The target is an archaeal Fe-S oxidoreductase.

Target sequence: MNQITYDLLTKICDKCGGRCCYYAKPPLTEERISILLKNGATFDDILFHSYRKLDCKSTGFCIGYDNGRCRFQAVKPETCVAGPFTFDIQNGMLEIYLKHERLCDLVTFLKENPDVYREQYELALQNIKHLVRSLPKEELTELLKVEEDSTDKVSEVPLQEVFSPDCGN

Starting minibinder sequence: NNNVQEKLPPAQTQLLADLLQEGKIKGVPPVKIKKVQMAARIEETDEETVYVVALTDEDGIAIVYIITQDKDGNYSGRISMKYDLN

Structure prediction before any mutation:
Amino acid sequence: MNQITYDLLTKICDKCGGRCCYYAKPPLTEERISILLKNGATFDDILFHSYRKLDCKSTGFCIGYDNGRCRFQAVKPETCVAGPFTFDIQNGMLEIYLKHERLCDLVTFLKENPDVYREQYELALQNIKHLVRSLPKEELTELLKVEEDSTDKVSEVPLQEVFSPDCGN
Amino acid sequence: NNNVQEKLPPAQTQLLADLLQEGKIKGVPPVKIKKVQMAARIEETDEETVYVVALTDEDGIAIVYIITQDKDGNYSGRISMKYDLN
């Protein structure tokens, strides 16, 4: 994704004010926890029940939310990087979903700009694959019980391909 | 958002820390604690209570323990995360 396109996506999210951070508890791999701790998080910011995830403030916003921006912007969790795409696993398939336009203004822009859509989709897919590979099976199972409404399925990938390395050779 | 993870009182935090240091948690070796960073109850059922303890050992290694107390009062545990933050 080129810098001009990235700047446009960032401006859309800035204008939104970080609405996606409301009631967001992004799942965390062990690797992501270590990165967050090196970047200003503390263990008090993390919930360990069922699967590891970032906590929310009493306001309902994610603990990373700060006046319309994320404290962890440079090191966002995989599901935050993947937005507005979400995922599920059913019948041996990794299913990719896209939020409805009413939930995220980025969706409208992506639908109007197919090249940007493709780049964001590929970024999301790589981050989702990394998350799914990296989570303990027990935590992934608990994460999959969380339902995301107001989404539409846009693709699927055989789960066996998710667990194959994407090393480029 | 109600009661998913509740911080432990200092006395209960110290109890778990002592058990960890004394090697009285089945399934994990004793640890020399530099600092307890966080301790909380994360699940409670009729059969067991589950705790999390995040700490730094004397070598500067961050370790997160998941500790289960069964209905008979016996403690067992596992390491959820172990990482050198230095």

All structures and binding outcomes described here are computed predictions, and none has been measured.

## Round 1: Ala62Thr

For Ala62Thr, the model expects binding to rise above that of the starting design. In binder strand 3, both alanine and threonine rest against target Phe43, while the mutation costs binder Ser80 its backbone hydrogen bond to target Arg52. The larger, branched threonine may fill the space beside the ring better, although the contacts do not establish this. The variant becomes the template for further mutations.

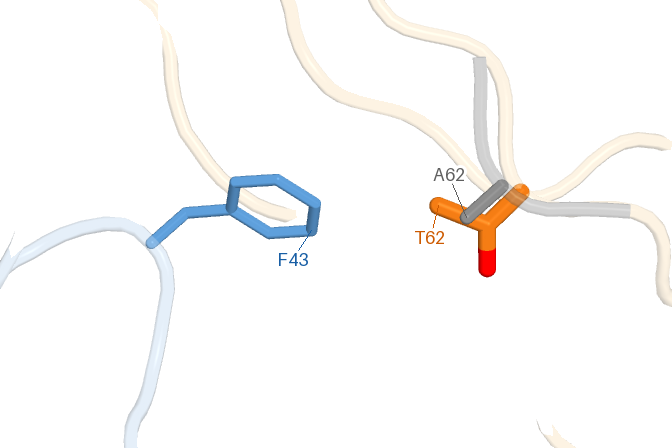
Ala62Thr beside target Phe43, with the old side chain in gray, the new one in orange and the target in blue. Only one of the repeated predictions is pictured each time, with dashes for its possible hydrogen bonds; a bond that most other predictions lack is treated as absent in the text.

## Round 2: Pro9Ser + Ser80Leu

According to the model, Pro9Ser + Ser80Leu likely enhances binding. Binder loop position 9 has no lasting target contact in either form. In strand 4, Ser80 only grazes target Glu30 and Arg52, whereas leucine lies against target Phe48. Binder Met81 also gains target Phe48 and Arg52, and binder Tyr83 gains target Ile33. Better burial of the Phe48 ring is a plausible cause, but neither mutation is tested alone. Both enter the template.

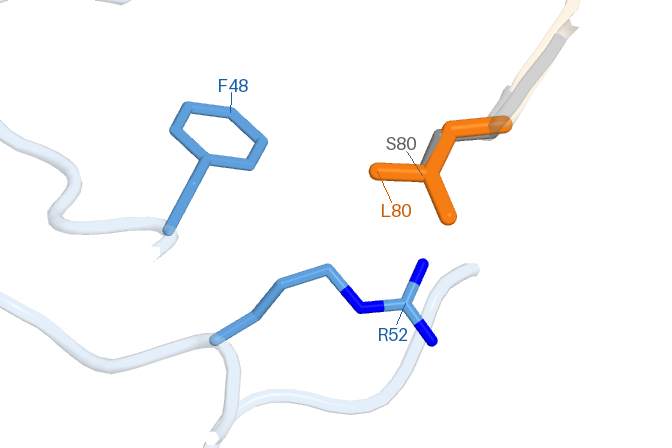
Ser80Leu with target Phe48 and Arg52.

## Round 3: Val64Phe

Given Val64Phe, the binder is predicted to bind the target worse than the template does. This strand 3 position keeps its contacts with target Phe43 and Phe48 and adds target Leu37, but binder Met38 loses Phe48. The bulky ring may crowd a hydrophobic cluster that valine already fits. Valine stays.

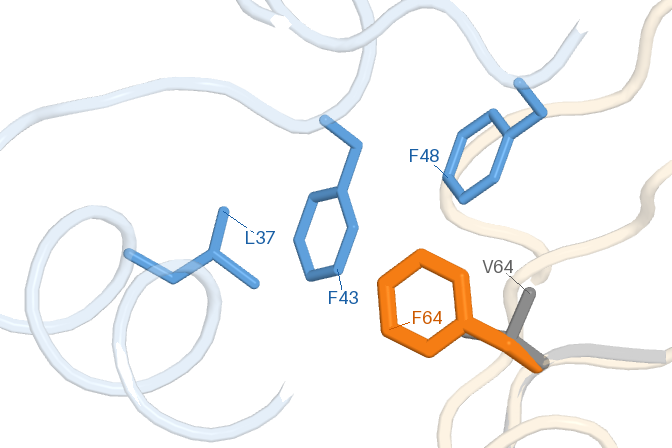
Val64Phe with target Leu37, Phe43 and Phe48.

## Round 4: Asn3Leu + Ile42Met

Introducing Asn3Leu + Ile42Met decreases the binder's predicted affinity. Binder loop position 3 only brushes target His49 before and after. In strand 1, Ile42 meets target Phe48 and His49, while methionine keeps only Phe48. The lost contact may contribute, but the effects of the mutations cannot be separated. Neither is kept.

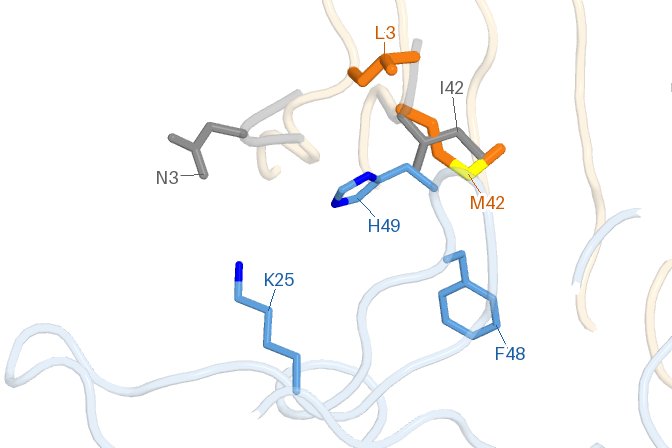
Asn3Leu + Ile42Met with target Lys25, Phe48 and His49.

## Round 5: Tyr83Leu

The Tyr83Leu variant is predicted to be a stronger binder than the template. The strand 4 tyrosine hydrogen-bonds to the backbone of target Glu30 and lies against Glu30, Ile33 and Ser34 of a target helix. Leucine touches only Glu30, while binder Leu85 gains target Ser34. The reduced contact at position 83 does not explain the gain, though a smaller side chain may let the strand's end settle against the helix. Leu83 joins the template.

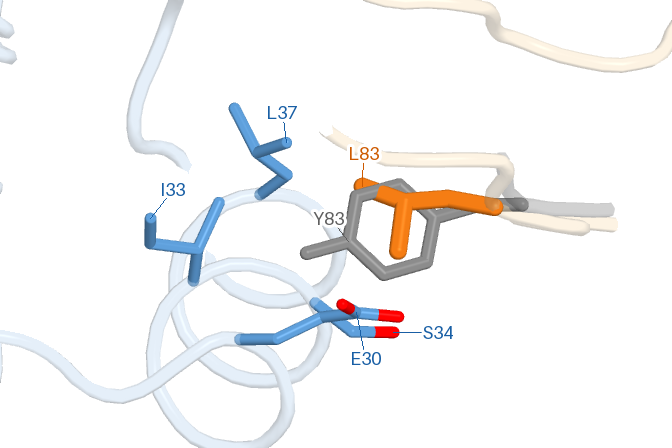
Tyr83Leu with target Glu30, Ile33, Ser34 and Leu37.

## Round 6: Met81Lys

For Met81Lys, the model expects binding to fall sharply. The strand 4 methionine spans target Glu30, Ile33 and Phe48, whereas lysine forms a salt bridge with Glu30 and leaves the hydrophobic residues. Binder Ile42 loses its backbone hydrogen bond to target His49, and binder Leu83 and Leu85 lose target Glu30 and Ser34, respectively. The charge pair apparently cannot replace the nonpolar packing. Methionine stays.

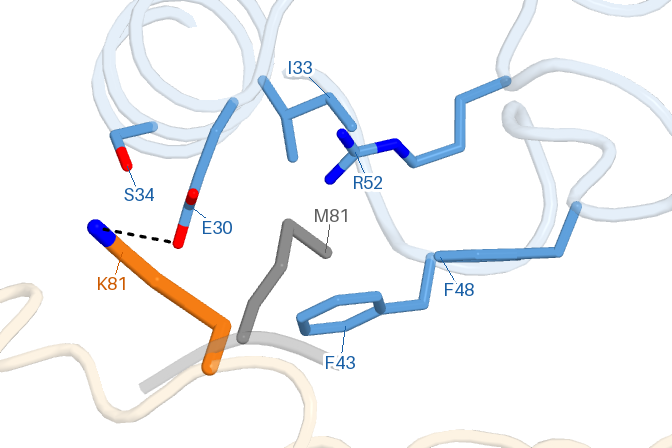
Met81Lys with target Glu30, Ile33, Ser34, Phe43, Phe48 and Arg52.

## Round 7: Met38Phe + Glu43Asn

According to the model, Met38Phe + Glu43Asn likely has little effect on binding. In binder strand 1, position 38 keeps target Phe43 and Phe48 and adds target Asp44, while position 43 lets go of target His49. Binder Val64 also loses target Phe48. Gains and losses may cancel, and the template is unchanged.

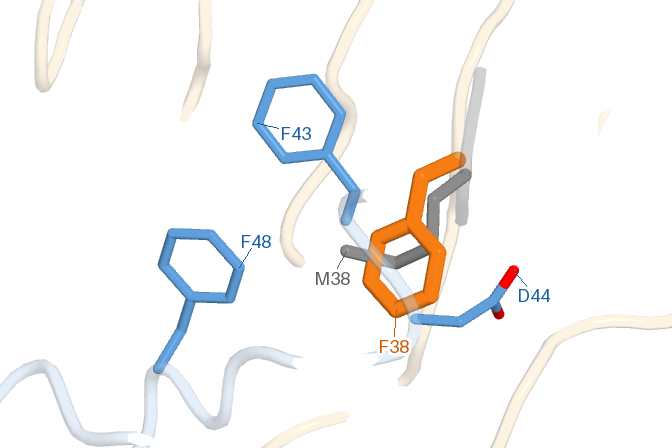
Met38Phe with target Phe43, Asp44 and Phe48.

## Round 8: Met81Phe

Given Met81Phe, the binder is predicted to bind the target far worse. Like methionine, the ring reaches target Glu30, Ile33 and Phe48, yet binder Ile42, Leu83 and Leu85 lose the same contacts as with Met81Lys. Together, these variants suggest that the site needs a side chain that is both nonpolar and flexible. Methionine is retained.

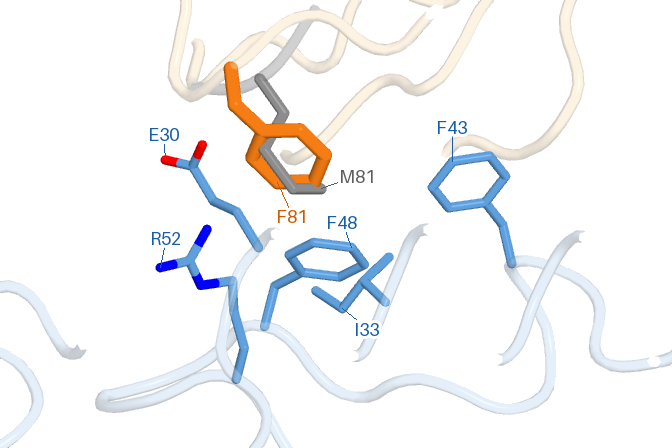
Met81Phe with target Glu30, Ile33, Phe43, Phe48 and Arg52.

## Round 9: Gln5Leu

Introducing Gln5Leu greatly decreases predicted affinity. From the binder's N-terminal loop, glutamine hydrogen-bonds to the backbone of target Ile46 and Phe48 and leans on target Leu47. Leucine cannot form side-chain hydrogen bonds and holds no stable contact, so the loop probably loses an anchor. Glutamine stays.

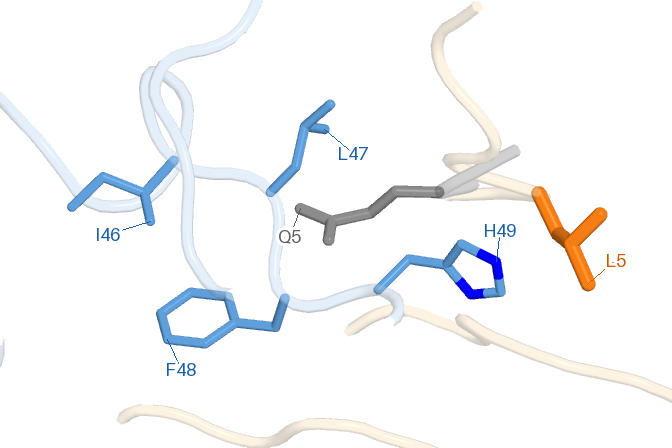
Gln5Leu with target Ile46, Leu47, Phe48 and His49.

## Round 10: Ile42Trp

The Ile42Trp variant is about equal to the template in modelled binding. Both side chains contact target Phe48, and the backbone hydrogen bond to target His49 gives way to packing against that residue. This looks like an even trade at a position with room for a large ring. The template keeps isoleucine.

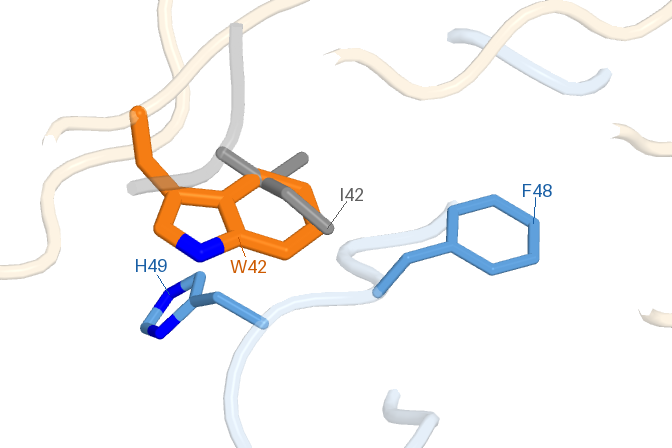
Ile42Trp with target Phe48 and His49.

## Round 11: Lys7Asn

For Lys7Asn, the model expects binding to hold. This binder loop lysine forms a salt bridge with target Asp44, which the shorter, neutral asparagine scarcely reaches. The bridge seems to add little, perhaps because water competes for both charges. The mutation is not adopted.

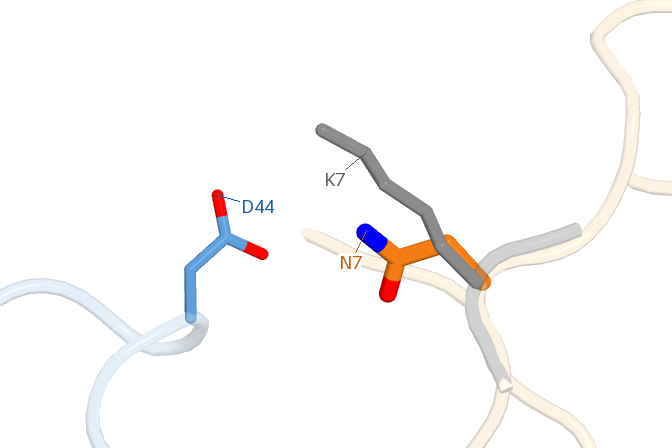
Lys7Asn with target Asp44.

## Round 12: Ala54Val + Leu83His

According to the model, Ala54Val + Leu83His likely diminishes binding severely. Binder position 54, in strand 2, still touches target Phe43, and His83 adds a hydrogen bond to the existing contact with target Glu30. However, binder Met81 loses target Phe48, and binder Leu85 loses target Lys38. Either the added bulk or the new polar group could unsettle the packing. Neither mutation is kept.

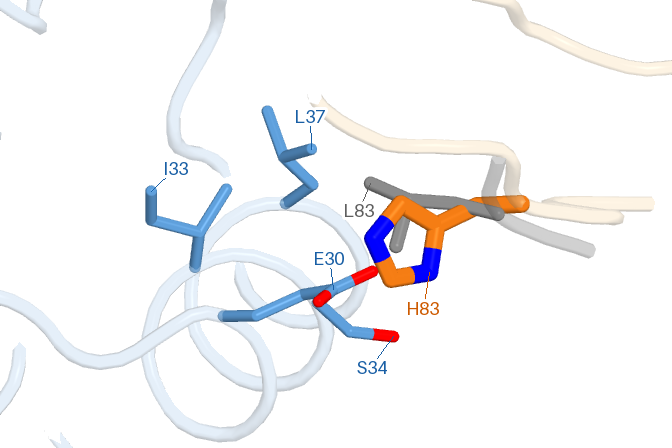
Leu83His with target Glu30, Ile33, Ser34 and Leu37.

## Round 13: Gln5Tyr + Leu85Tyr

Given Gln5Tyr + Leu85Tyr, the binder is expected to bind much more weakly. Binder Tyr5 preserves glutamine's hydrogen bonds and its contact with target Leu47, and also lies against target Phe48 and His49. In the binder's C-terminal loop, Tyr85 keeps target Lys38 but gives up Ser34 and Leu37. Binder Ile42 and Leu80 both lose target Phe48, and Ile42 loses its backbone hydrogen bond to target His49. Either ring might displace the binder, and both mutations are dropped.

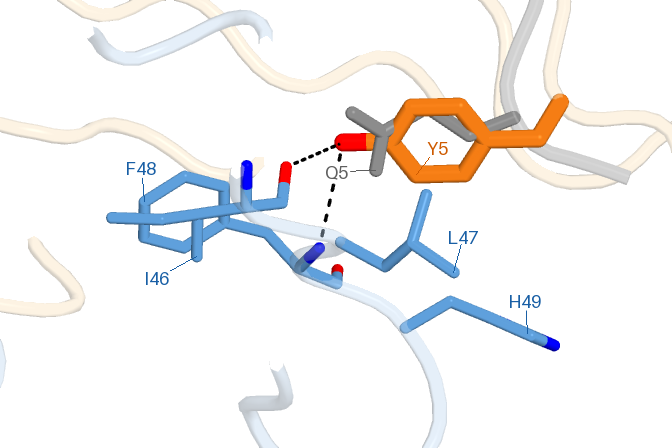
Gln5Tyr with target Ile46, Leu47, Phe48 and His49.

## Round 14: Val64Met + Asp84Trp

Introducing Val64Met + Asp84Trp greatly decreases computed affinity. Binder position 64 still meets target Phe43 and Phe48, and position 84 in strand 4 goes from grazing target Lys38 to forming a backbone hydrogen bond with it. Binder Met81 loses target Phe48, and binder Leu83 loses target Glu30. Crowding at position 64 would agree with Val64Phe, but the tryptophan may also be responsible. The template is unchanged.

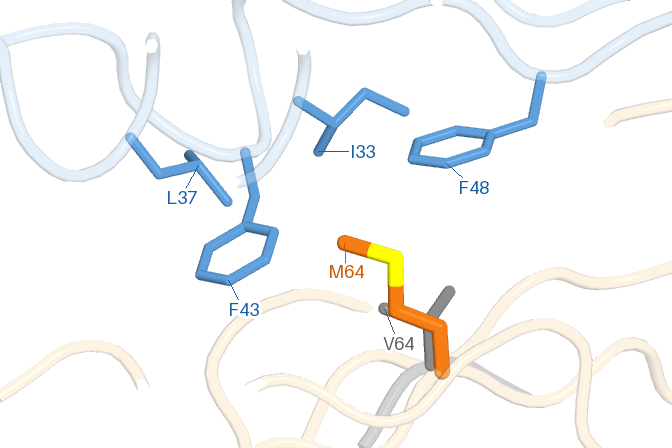
Val64Met with target Ile33, Leu37, Phe43 and Phe48.

## Round 15: Lys7His

The Lys7His variant is predicted to bind about as well as the template. Histidine rests against target Asp44 without the salt bridge, which, as with Lys7Asn, suggests that the charge pair is dispensable. Lysine remains.

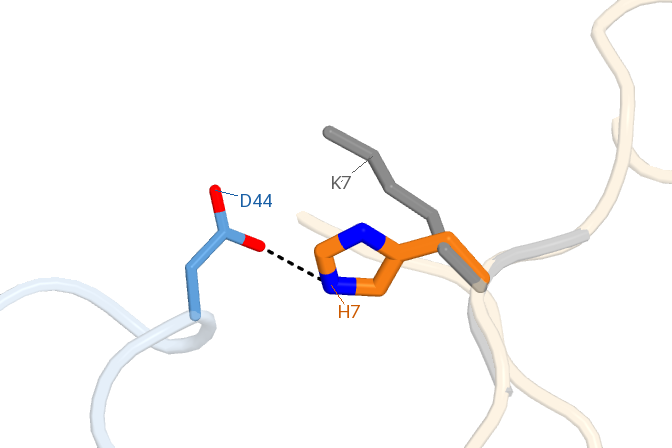
Lys7His with target Asp44.

## Round 16: Gln37Glu

For Gln37Glu, the model expects binding to stay level. In binder strand 1, both side chains lie against target Phe43, so their similar shape probably matters more than their charge. The mutation is not adopted.

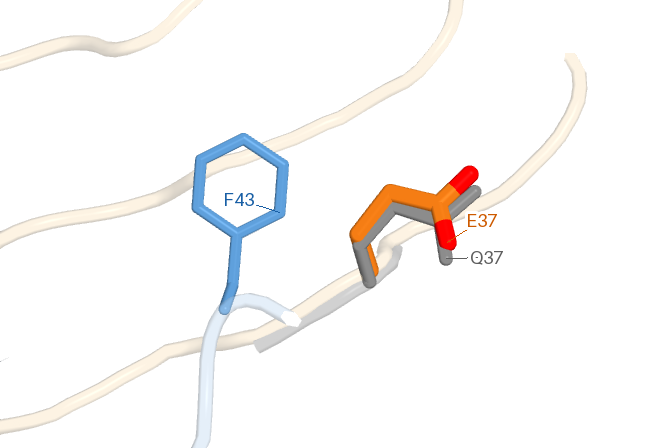
Gln37Glu with target Phe43.

## Final design

The best design carries Pro9Ser + Ala62Thr + Ser80Leu + Tyr83Leu and is predicted to bind far better than the starting design, with a confidently modelled interface.

Final sequence: NNNVQEKLSPAQTQLLADLLQEGKIKGVPPVKIKKVQMAARIEETDEETVYVVALTDEDGITIVYIITQDKDGNYSGRILMKLDLN

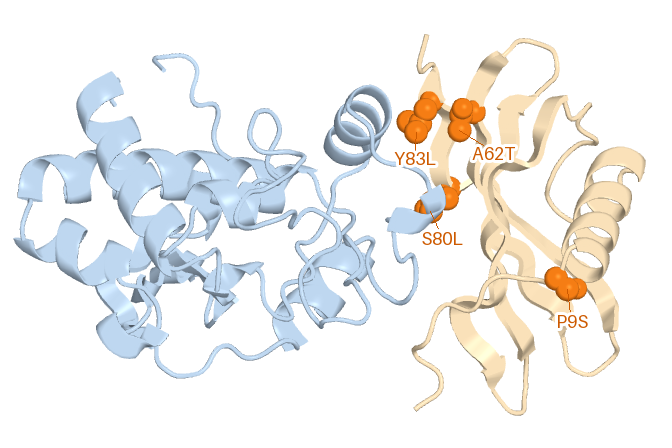
The final complex, with the target in pale blue, the binder in pale orange and side chains that differ from the start as orange spheres.

## What the predictions favor

The predictions favor a closely fitted, largely nonpolar sheet over target Phe43 and Phe48. Binder Met38 and Val64 touch both rings, with Gln37, Ala54 and Thr62 on the first and Ile42, Val52, Leu80 and Met81 on the second. Binder Met81, Leu83 and Leu85 line the target helix from Glu30 to Lys38, while binder Gln5 hydrogen-bonds to the target's loop backbone.

Single mutations in the binder support a polar glutamine at 5, threonine over alanine at 62, a compact valine at 64, a flexible, nonpolar methionine at 81 and leucine over tyrosine at 83. Leucine at 80 is supported only together with Pro9Ser. Position 7 tolerates asparagine or histidine, 37 glutamate and 42 tryptophan.

The predictions disfavor leucine at binder position 5, phenylalanine at 64, and lysine or phenylalanine at 81. Larger residues at 54, 84 and 85 are suspect, though tested only in pairs. A new salt bridge or hydrogen bond appears not to pay when it disturbs the surrounding hydrophobic packing.